# Single-residue changes in a minibinder against a Shuttleworthia Asp23/Gls24 protein

Target, an Asp23/Gls24 family envelope stress response protein: MAENHFAINEGVNVANDVFSIIAGLAACEVDGVSSLGGNLDAGSISKTTSSKLSRSVRLVRADDNTLRVAIIINLEFGYEIPKVCAQVQDRIKTTVENMTGLKVSEVNVRVEGVRLS

Starting minibinder: RLAREYLEEEFAKLGERFGNVTLSAVIDEEDDSMVPWVRRKNENGNWIEVGEEKPIPKERFDEFLEMFEEVLEESESADEFINRFFERLRRF

Predicted starting complex, target first:
Amino acid sequence: MAENHFAINEGVNVANDVFSIIAGLAACEVDGVSSLGGNLDAGSISKTTSSKLSRSVRLVRADDNTLRVAIIINLEFGYEIPKVCAQVQDRIKTTVENMTGLKVSEVNVRVEGVRLS
Amino acid sequence: RLAREYLEEEFAKLGERFGNVTLSAVIDEEDDSMVPWVRRKNENGNWIEVGEEKPIPKERFDEFLEMFEEVLEESESADEFINRFFERLRRF
């Protein structure tokens, strides 16, 4: 079964990877985020495969001017979950809008787990 | 009759209380264990989901629902519920 949620109509697979990497790194800059889903840490994000990254970070074009973002993260112990998630949403929106010039209409966050230190 | 229906009746109390939050479960077809997850909508229409990786075995469902009810009664907001619920669940 073919999986291709960004390259279907725009023809720029490399641009999808770059934006997904930027979004993932932005999330990991937020205090309280330990990794992306599947325990993909910040140091690994730019080195991993598109297939593995796409399991934790998705950017989808909603229309000509807007993107929707979905991300899966793991949190550090001791942080307030809704507060960290709001910070992730803000950081991703700002970073992606600055890089792409497009509007981010939504950022949806799934917390997969909390790391026990 | 089914583990899902049993849990869903109790989980509905969360949404009835706070309106913008739901508790659901992913149930394993082999052993009926469940992994709970909560979705909460933000003011601007975005959502967050919080899940648990450790499955809860079927024989502990009543104990789990007792914990859920306690946290629900103690919480004054959806965010407080989320923080308290997952803190308790981690020790469950």

The site pairs an exposed target strand, V107 to V111, with a helical patch around target I81, P82 and C85. The binder's third strand runs along the target strand, and its third helix covers target I81 and P82. All structures and binding effects here come from computer modelling, not measurement. Each variant makes one change to the template, the best binder design so far.

## Variant 1: I to F at position 48

Binder I48, on the third strand, rests against target P82 and C85. The calculation is indifferent to the change, so I48 stays. Phenylalanine keeps both contacts and reaches target V109, suggesting room for a larger hydrophobic group but little reward.

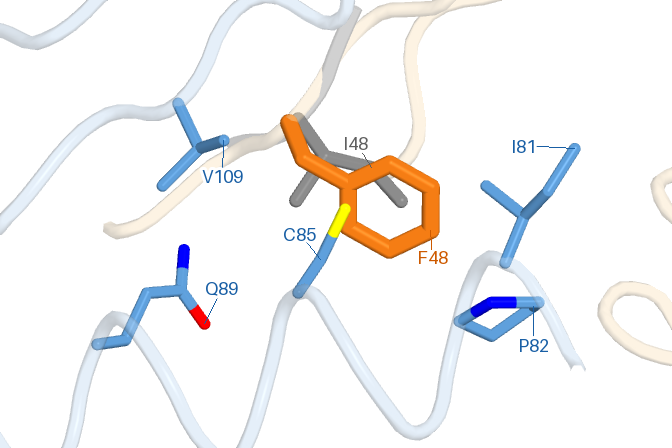
I to F at position 48, with the old side chain gray, the new one orange, and target residues including P82, C85 and V109 blue. Here and below, any dashes link polar atoms that lie close in one sampled model; only those that persist from model to model count as bonds in the text.

## Variant 2: E to Y at position 49

Binder E49 pairs its backbone with target V109 and V111 and forms a salt bridge with target R110. Tyrosine is strongly disfavored by the calculation. It keeps the pairing and lies against target N108 and R110, but this probably cannot replace the lost charge attraction.

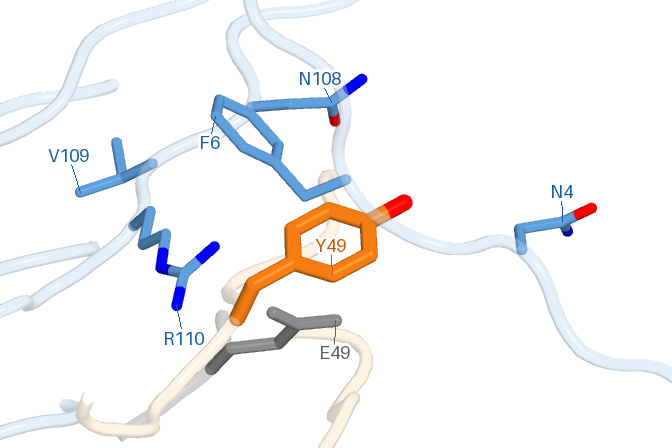
E to Y at position 49, with target N108, V109 and R110.

## Variant 3: N to S at position 46

On the third strand, binder N46 hydrogen-bonds to the backbone of target V107. The calculation favors serine, and S46 enters the template. The same bond remains, so the contacts do not explain the gain; a shorter side chain may simply be easier to hold in place.

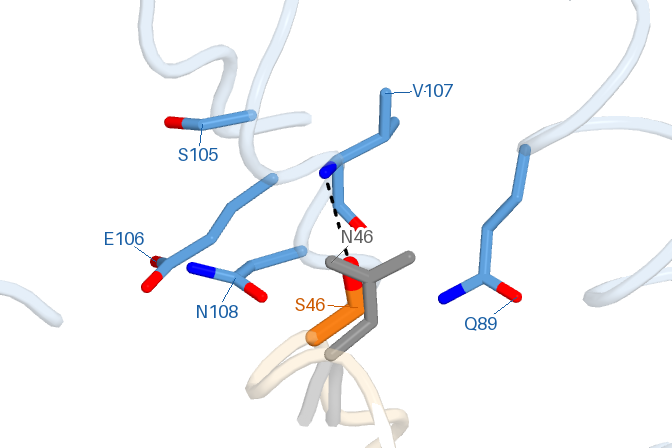
N to S at position 46, with target Q89 and V107.

## Variant 4: S to R at position 46

Arginine replaces the new serine, the partner of target V107. This change is heavily disfavored. R46 reaches target Q89 and forms a salt bridge with target D90, but the V107 bond disappears, as does one between binder N42 and target Q89. A short polar group seems to fit better here.

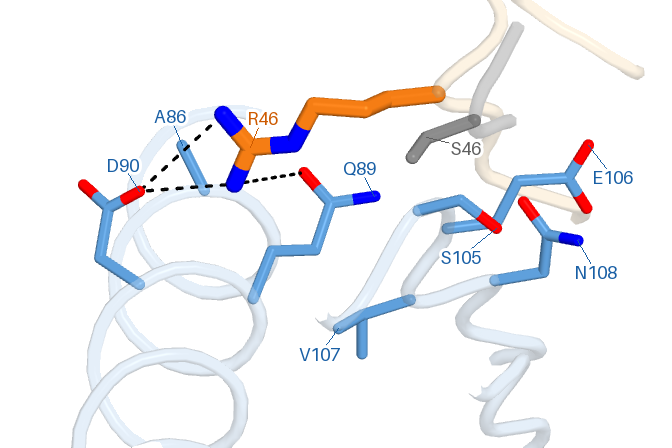
S to R at position 46, with target Q89, D90 and V107.

## Variant 5: R to V at position 90

In the template, binder R90 on the third helix touches target V114. Valine is neither favored nor disfavored, and R90 remains. V90 meets target V114 and L116, so the positive charge appears dispensable.

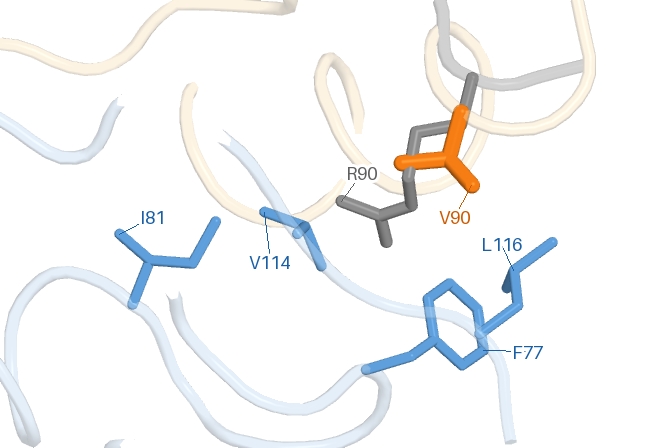
R to V at position 90, with target V114 and L116.

## Variant 6: I to F at position 48

Phenylalanine again replaces I48 against target P82 and C85, now with S46 present. The calculation shows no preference, leaving the template unchanged. The ring adds target V109, perhaps offset by losses elsewhere, including the backbone bond between binder G51 and target V111.

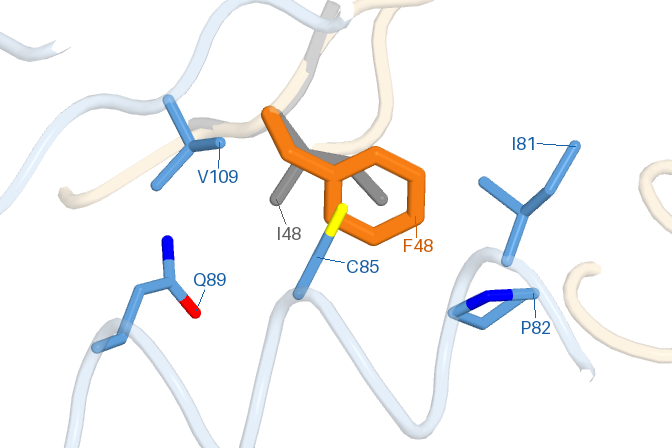
I to F at position 48, with target P82, C85 and V109.

## Variant 7: I to T at position 48

The same isoleucine, covering target P82 and C85, becomes a smaller, polar residue. The calculation strongly disfavors it. T48 retains only C85, and binder R90 leaves target V114. Since isoleucine and phenylalanine both reach P82, hydrophobic cover there likely matters.

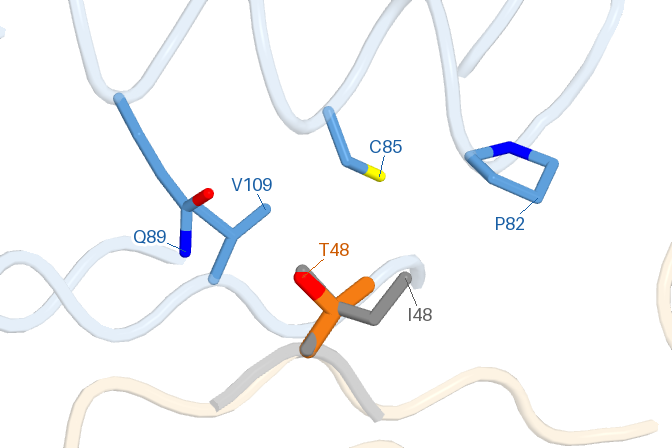
I to T at position 48, with target P82 and C85.

## Variant 8: V to L at position 50

Binder V50, on the third strand, contacts target I81 and V111. Leucine is disfavored by the calculation. It touches the same residues, but binder G51 loses its backbone bond to target V111. Beta-branched valine may hold the end of the strand in better shape.

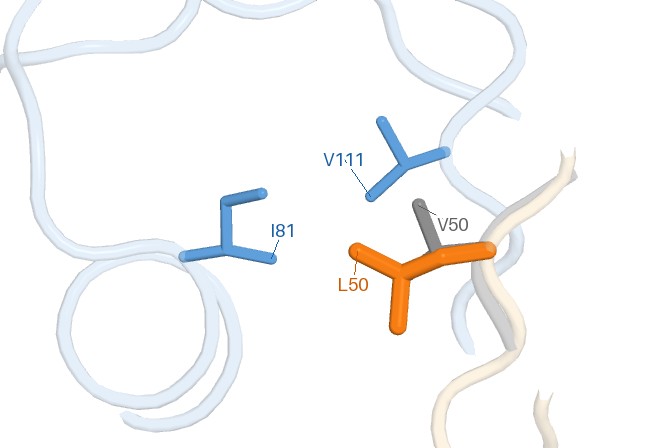
V to L at position 50, with target I81 and V111.

## Variant 9: N to W at position 83

From the third helix, binder N83 touches target E80 and hydrogen-bonds to the backbone of target I81. Tryptophan is disfavored by a wide margin. It trades both interactions for contact with target P82, while binder I82 separates from target I81. The lost bond and added bulk are plausible causes.

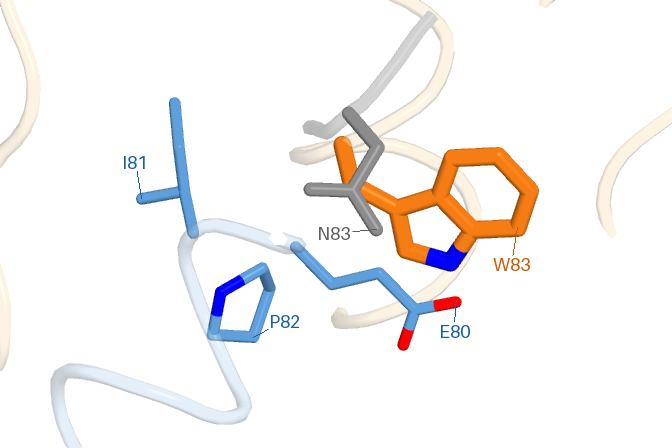
N to W at position 83, with target E80, I81 and P82.

## Variant 10: E to N at position 52

Binder E52 lies in a loop with no persistent target contact. The result is neutral, and E52 is kept. Asparagine also finds no lasting partner, which probably explains why removing the charge matters little.

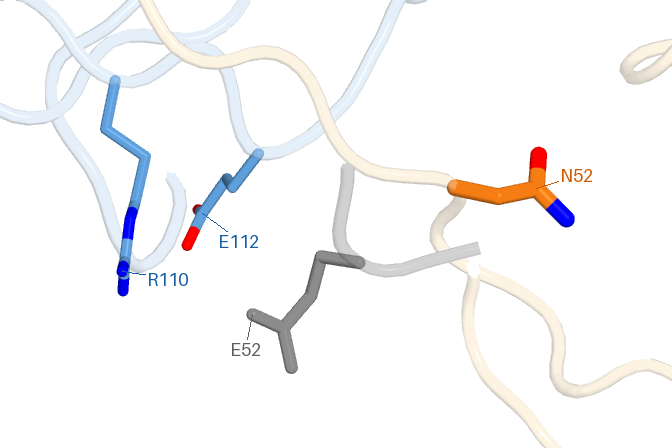
E to N at position 52, with target R110 and E112.

## Variant 11: R to P at position 39

Binder R39, on the second strand, has no stable contact with the target. Proline is sharply disfavored, and the calculation cannot place the binder reliably. Lacking a backbone NH and restricting backbone angles, proline may disrupt the sheet that supports the binding strand.

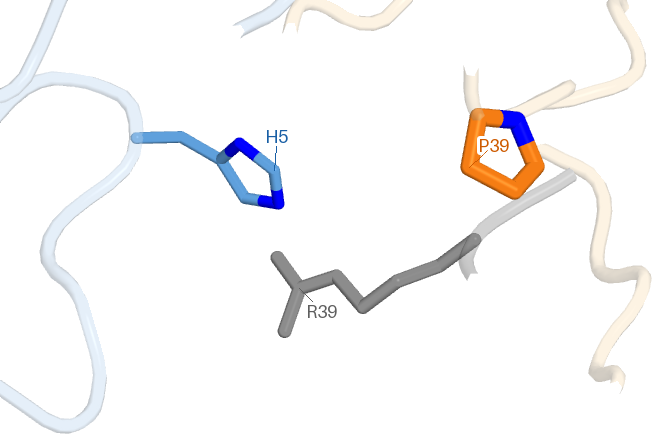
R to P at position 39, laid onto the template's pose, with target H5.

## Variant 12: E to Y at position 49

Tyrosine again replaces the salt-bridge partner of target R110, this time in the S46 template. Once more the calculation strongly disfavors it. Y49 keeps its backbone pairing and touches R110, but the salt bridge is gone, as is the bond from binder G51 to target V111. Both tyrosine variants point to the missing charge.

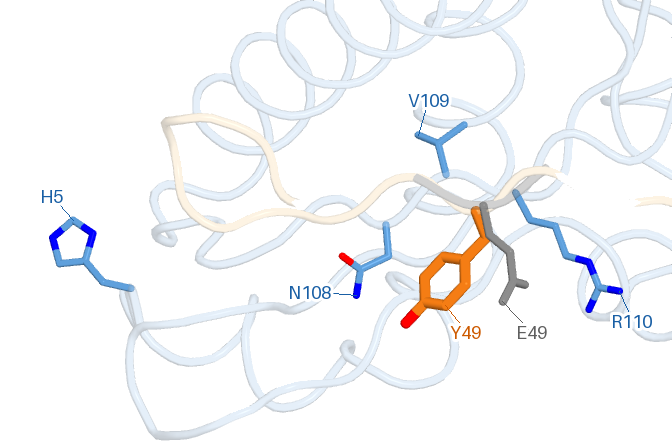
E to Y at position 49, with target V109 and R110.

## Variant 13: F to M at position 86

Binder F86, on the third helix, only grazes target I81. Methionine comes out about level and is not adopted. It sits more fully against I81, suggesting that either hydrophobic side chain can serve.

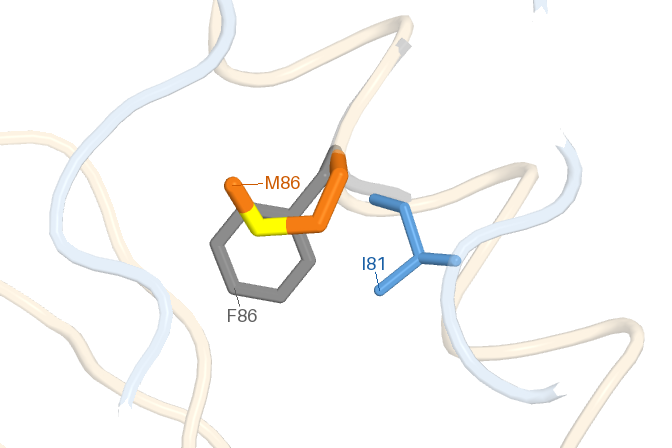
F to M at position 86, with target I81.

## Variant 14: R to Y at position 39

R39, still without a regular target partner, becomes aromatic. The calculation disfavors this variant. Y39 makes no lasting contact either, so the effect is probably indirect. Binder F86 gains target G113 and V114, while binder I48 loses target P82 and binder R90 loses target V114.

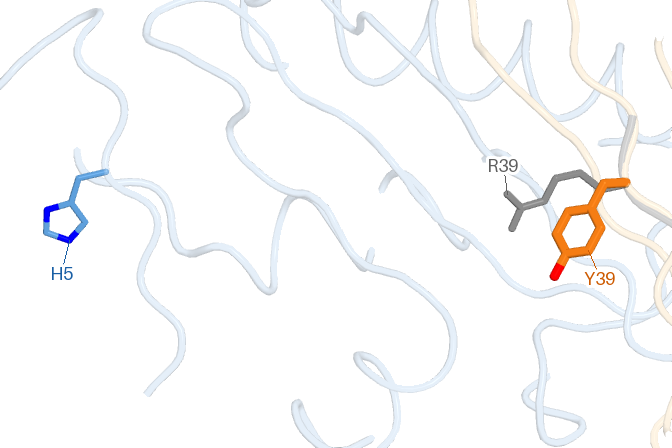
R to Y at position 39, with target H5.

## Variant 15: W to F at position 47

Binder W47 lies against target N108 and V109, and its backbone hydrogen-bonds to target Q89, N108 and V109. Phenylalanine is favored by the calculation, and F47 joins S46 in the template.

The smaller ring keeps the N108 contact and the backbone bonds, but no longer leans on V109. Binder G51 gains a backbone bond to target R110, and binder F86 reaches target V111 and G113. Binder N42 and V50 lose target Q89 and V111, respectively. Less bulk may let the whole interface settle more comfortably.

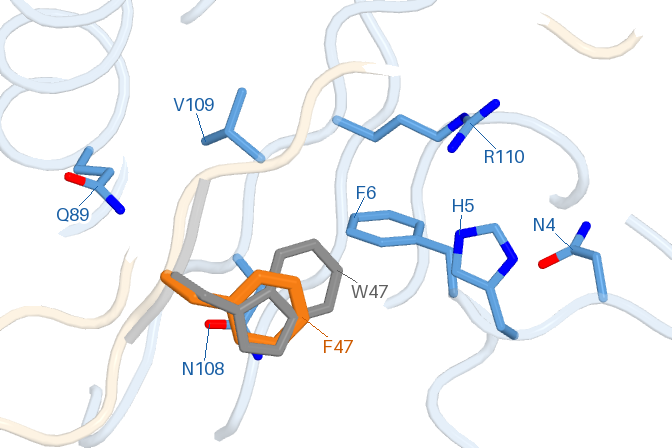
W to F at position 47, with target Q89, N108 and V109.

## Variant 16: S to A at position 75

Binder S75 occupies a loop away from the target. The calculation favors neither residue, so serine stays. Alanine is likewise out of reach, consistent with a position that contributes little to the interface.

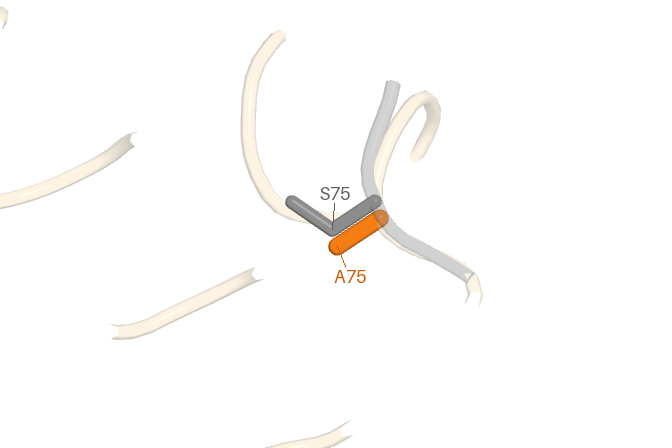
S to A at position 75, with no target residue near enough to draw.

## Variant 17: N to D at position 83

N83, touching target E80 and bonded to the target I81 backbone, becomes its acidic counterpart. The outcome is essentially unchanged, and N83 is retained. Aspartate loses E80 but keeps the bond. Set beside tryptophan, this suggests that compact size and the bond matter more than the E80 contact.

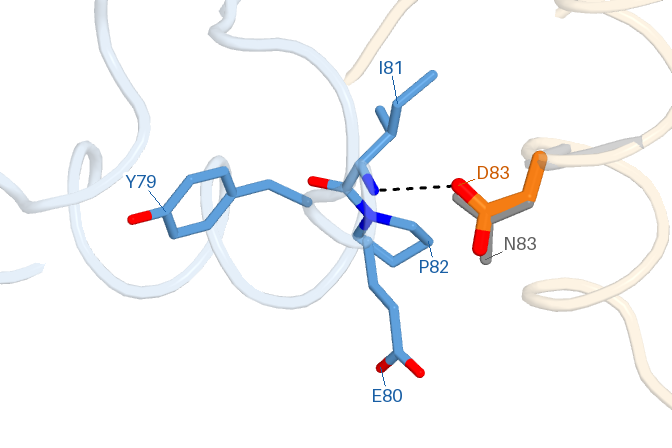
N to D at position 83, with target E80 and I81.

## Variant 18: E to W at position 49

Tryptophan replaces the glutamate paired with target R110. The change is strongly disfavored by the calculation. W49 keeps the strand pairing and touches R110, as binder W37 now does, but the salt bridge and the bond from binder G51 to R110 vanish. As with tyrosine, aromatic contact seems a poor substitute for charge.

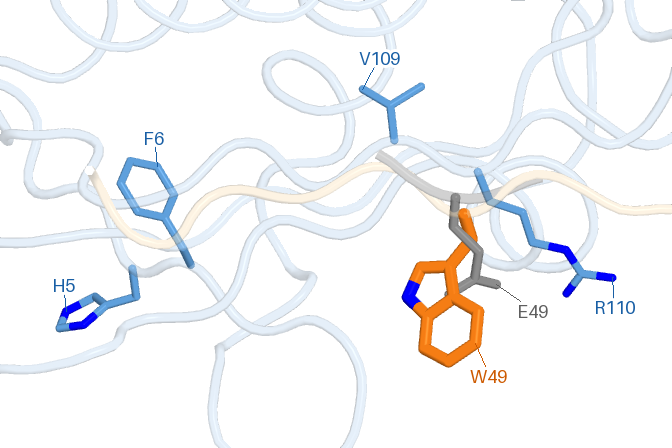
E to W at position 49, with target V109 and R110.

## The final design

Best design overall: RLAREYLEEEFAKLGERFGNVTLSAVIDEEDDSMVPWVRRKNENGSFIEVGEEKPIPKERFDEFLEMFEEVLEESESADEFINRFFERLRRF

It carries N to S at position 46 and W to F at position 47. The calculation strongly favors it over the starting design, and its interface is predicted with confidence.

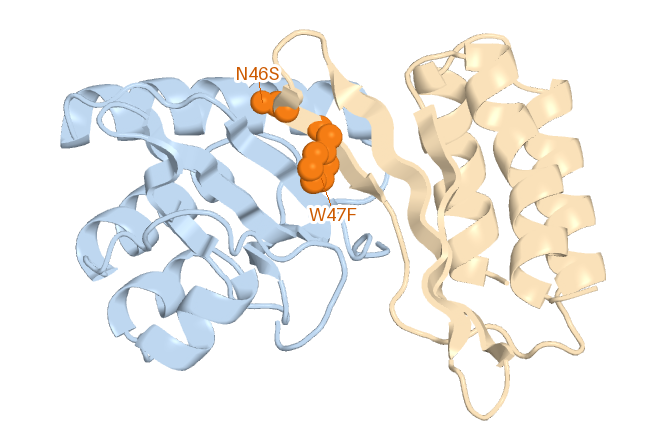
The final complex, with the target pale blue, the binder pale orange, and the changed side chains S46 and F47 as orange spheres.

## What this target wants from a binder

The predictions favor a strand that pairs with target V109 and V111 through the backbone of binder positions 47, 49 and 51. Along it, they prefer a small polar serine at 46 for target V107, phenylalanine over tryptophan at 47, and glutamate at 49 opposite target R110. Position 48 calls for a hydrophobic side chain spanning target P82 and C85, and valine suits position 50 better than leucine.

On the binder's helix, D79 and I82 cover target P82, while a compact hydrogen-bond acceptor at 83, asparagine or aspartate, meets the target I81 backbone. Binder positions 52, 75, 86 and 90 tolerate the replacements tried.

The predictions argue against arginine at 46, threonine at 48, aromatics at 49 and tryptophan at 83. They also disfavor proline or tyrosine at 39, so a position can matter even without steadily touching the target.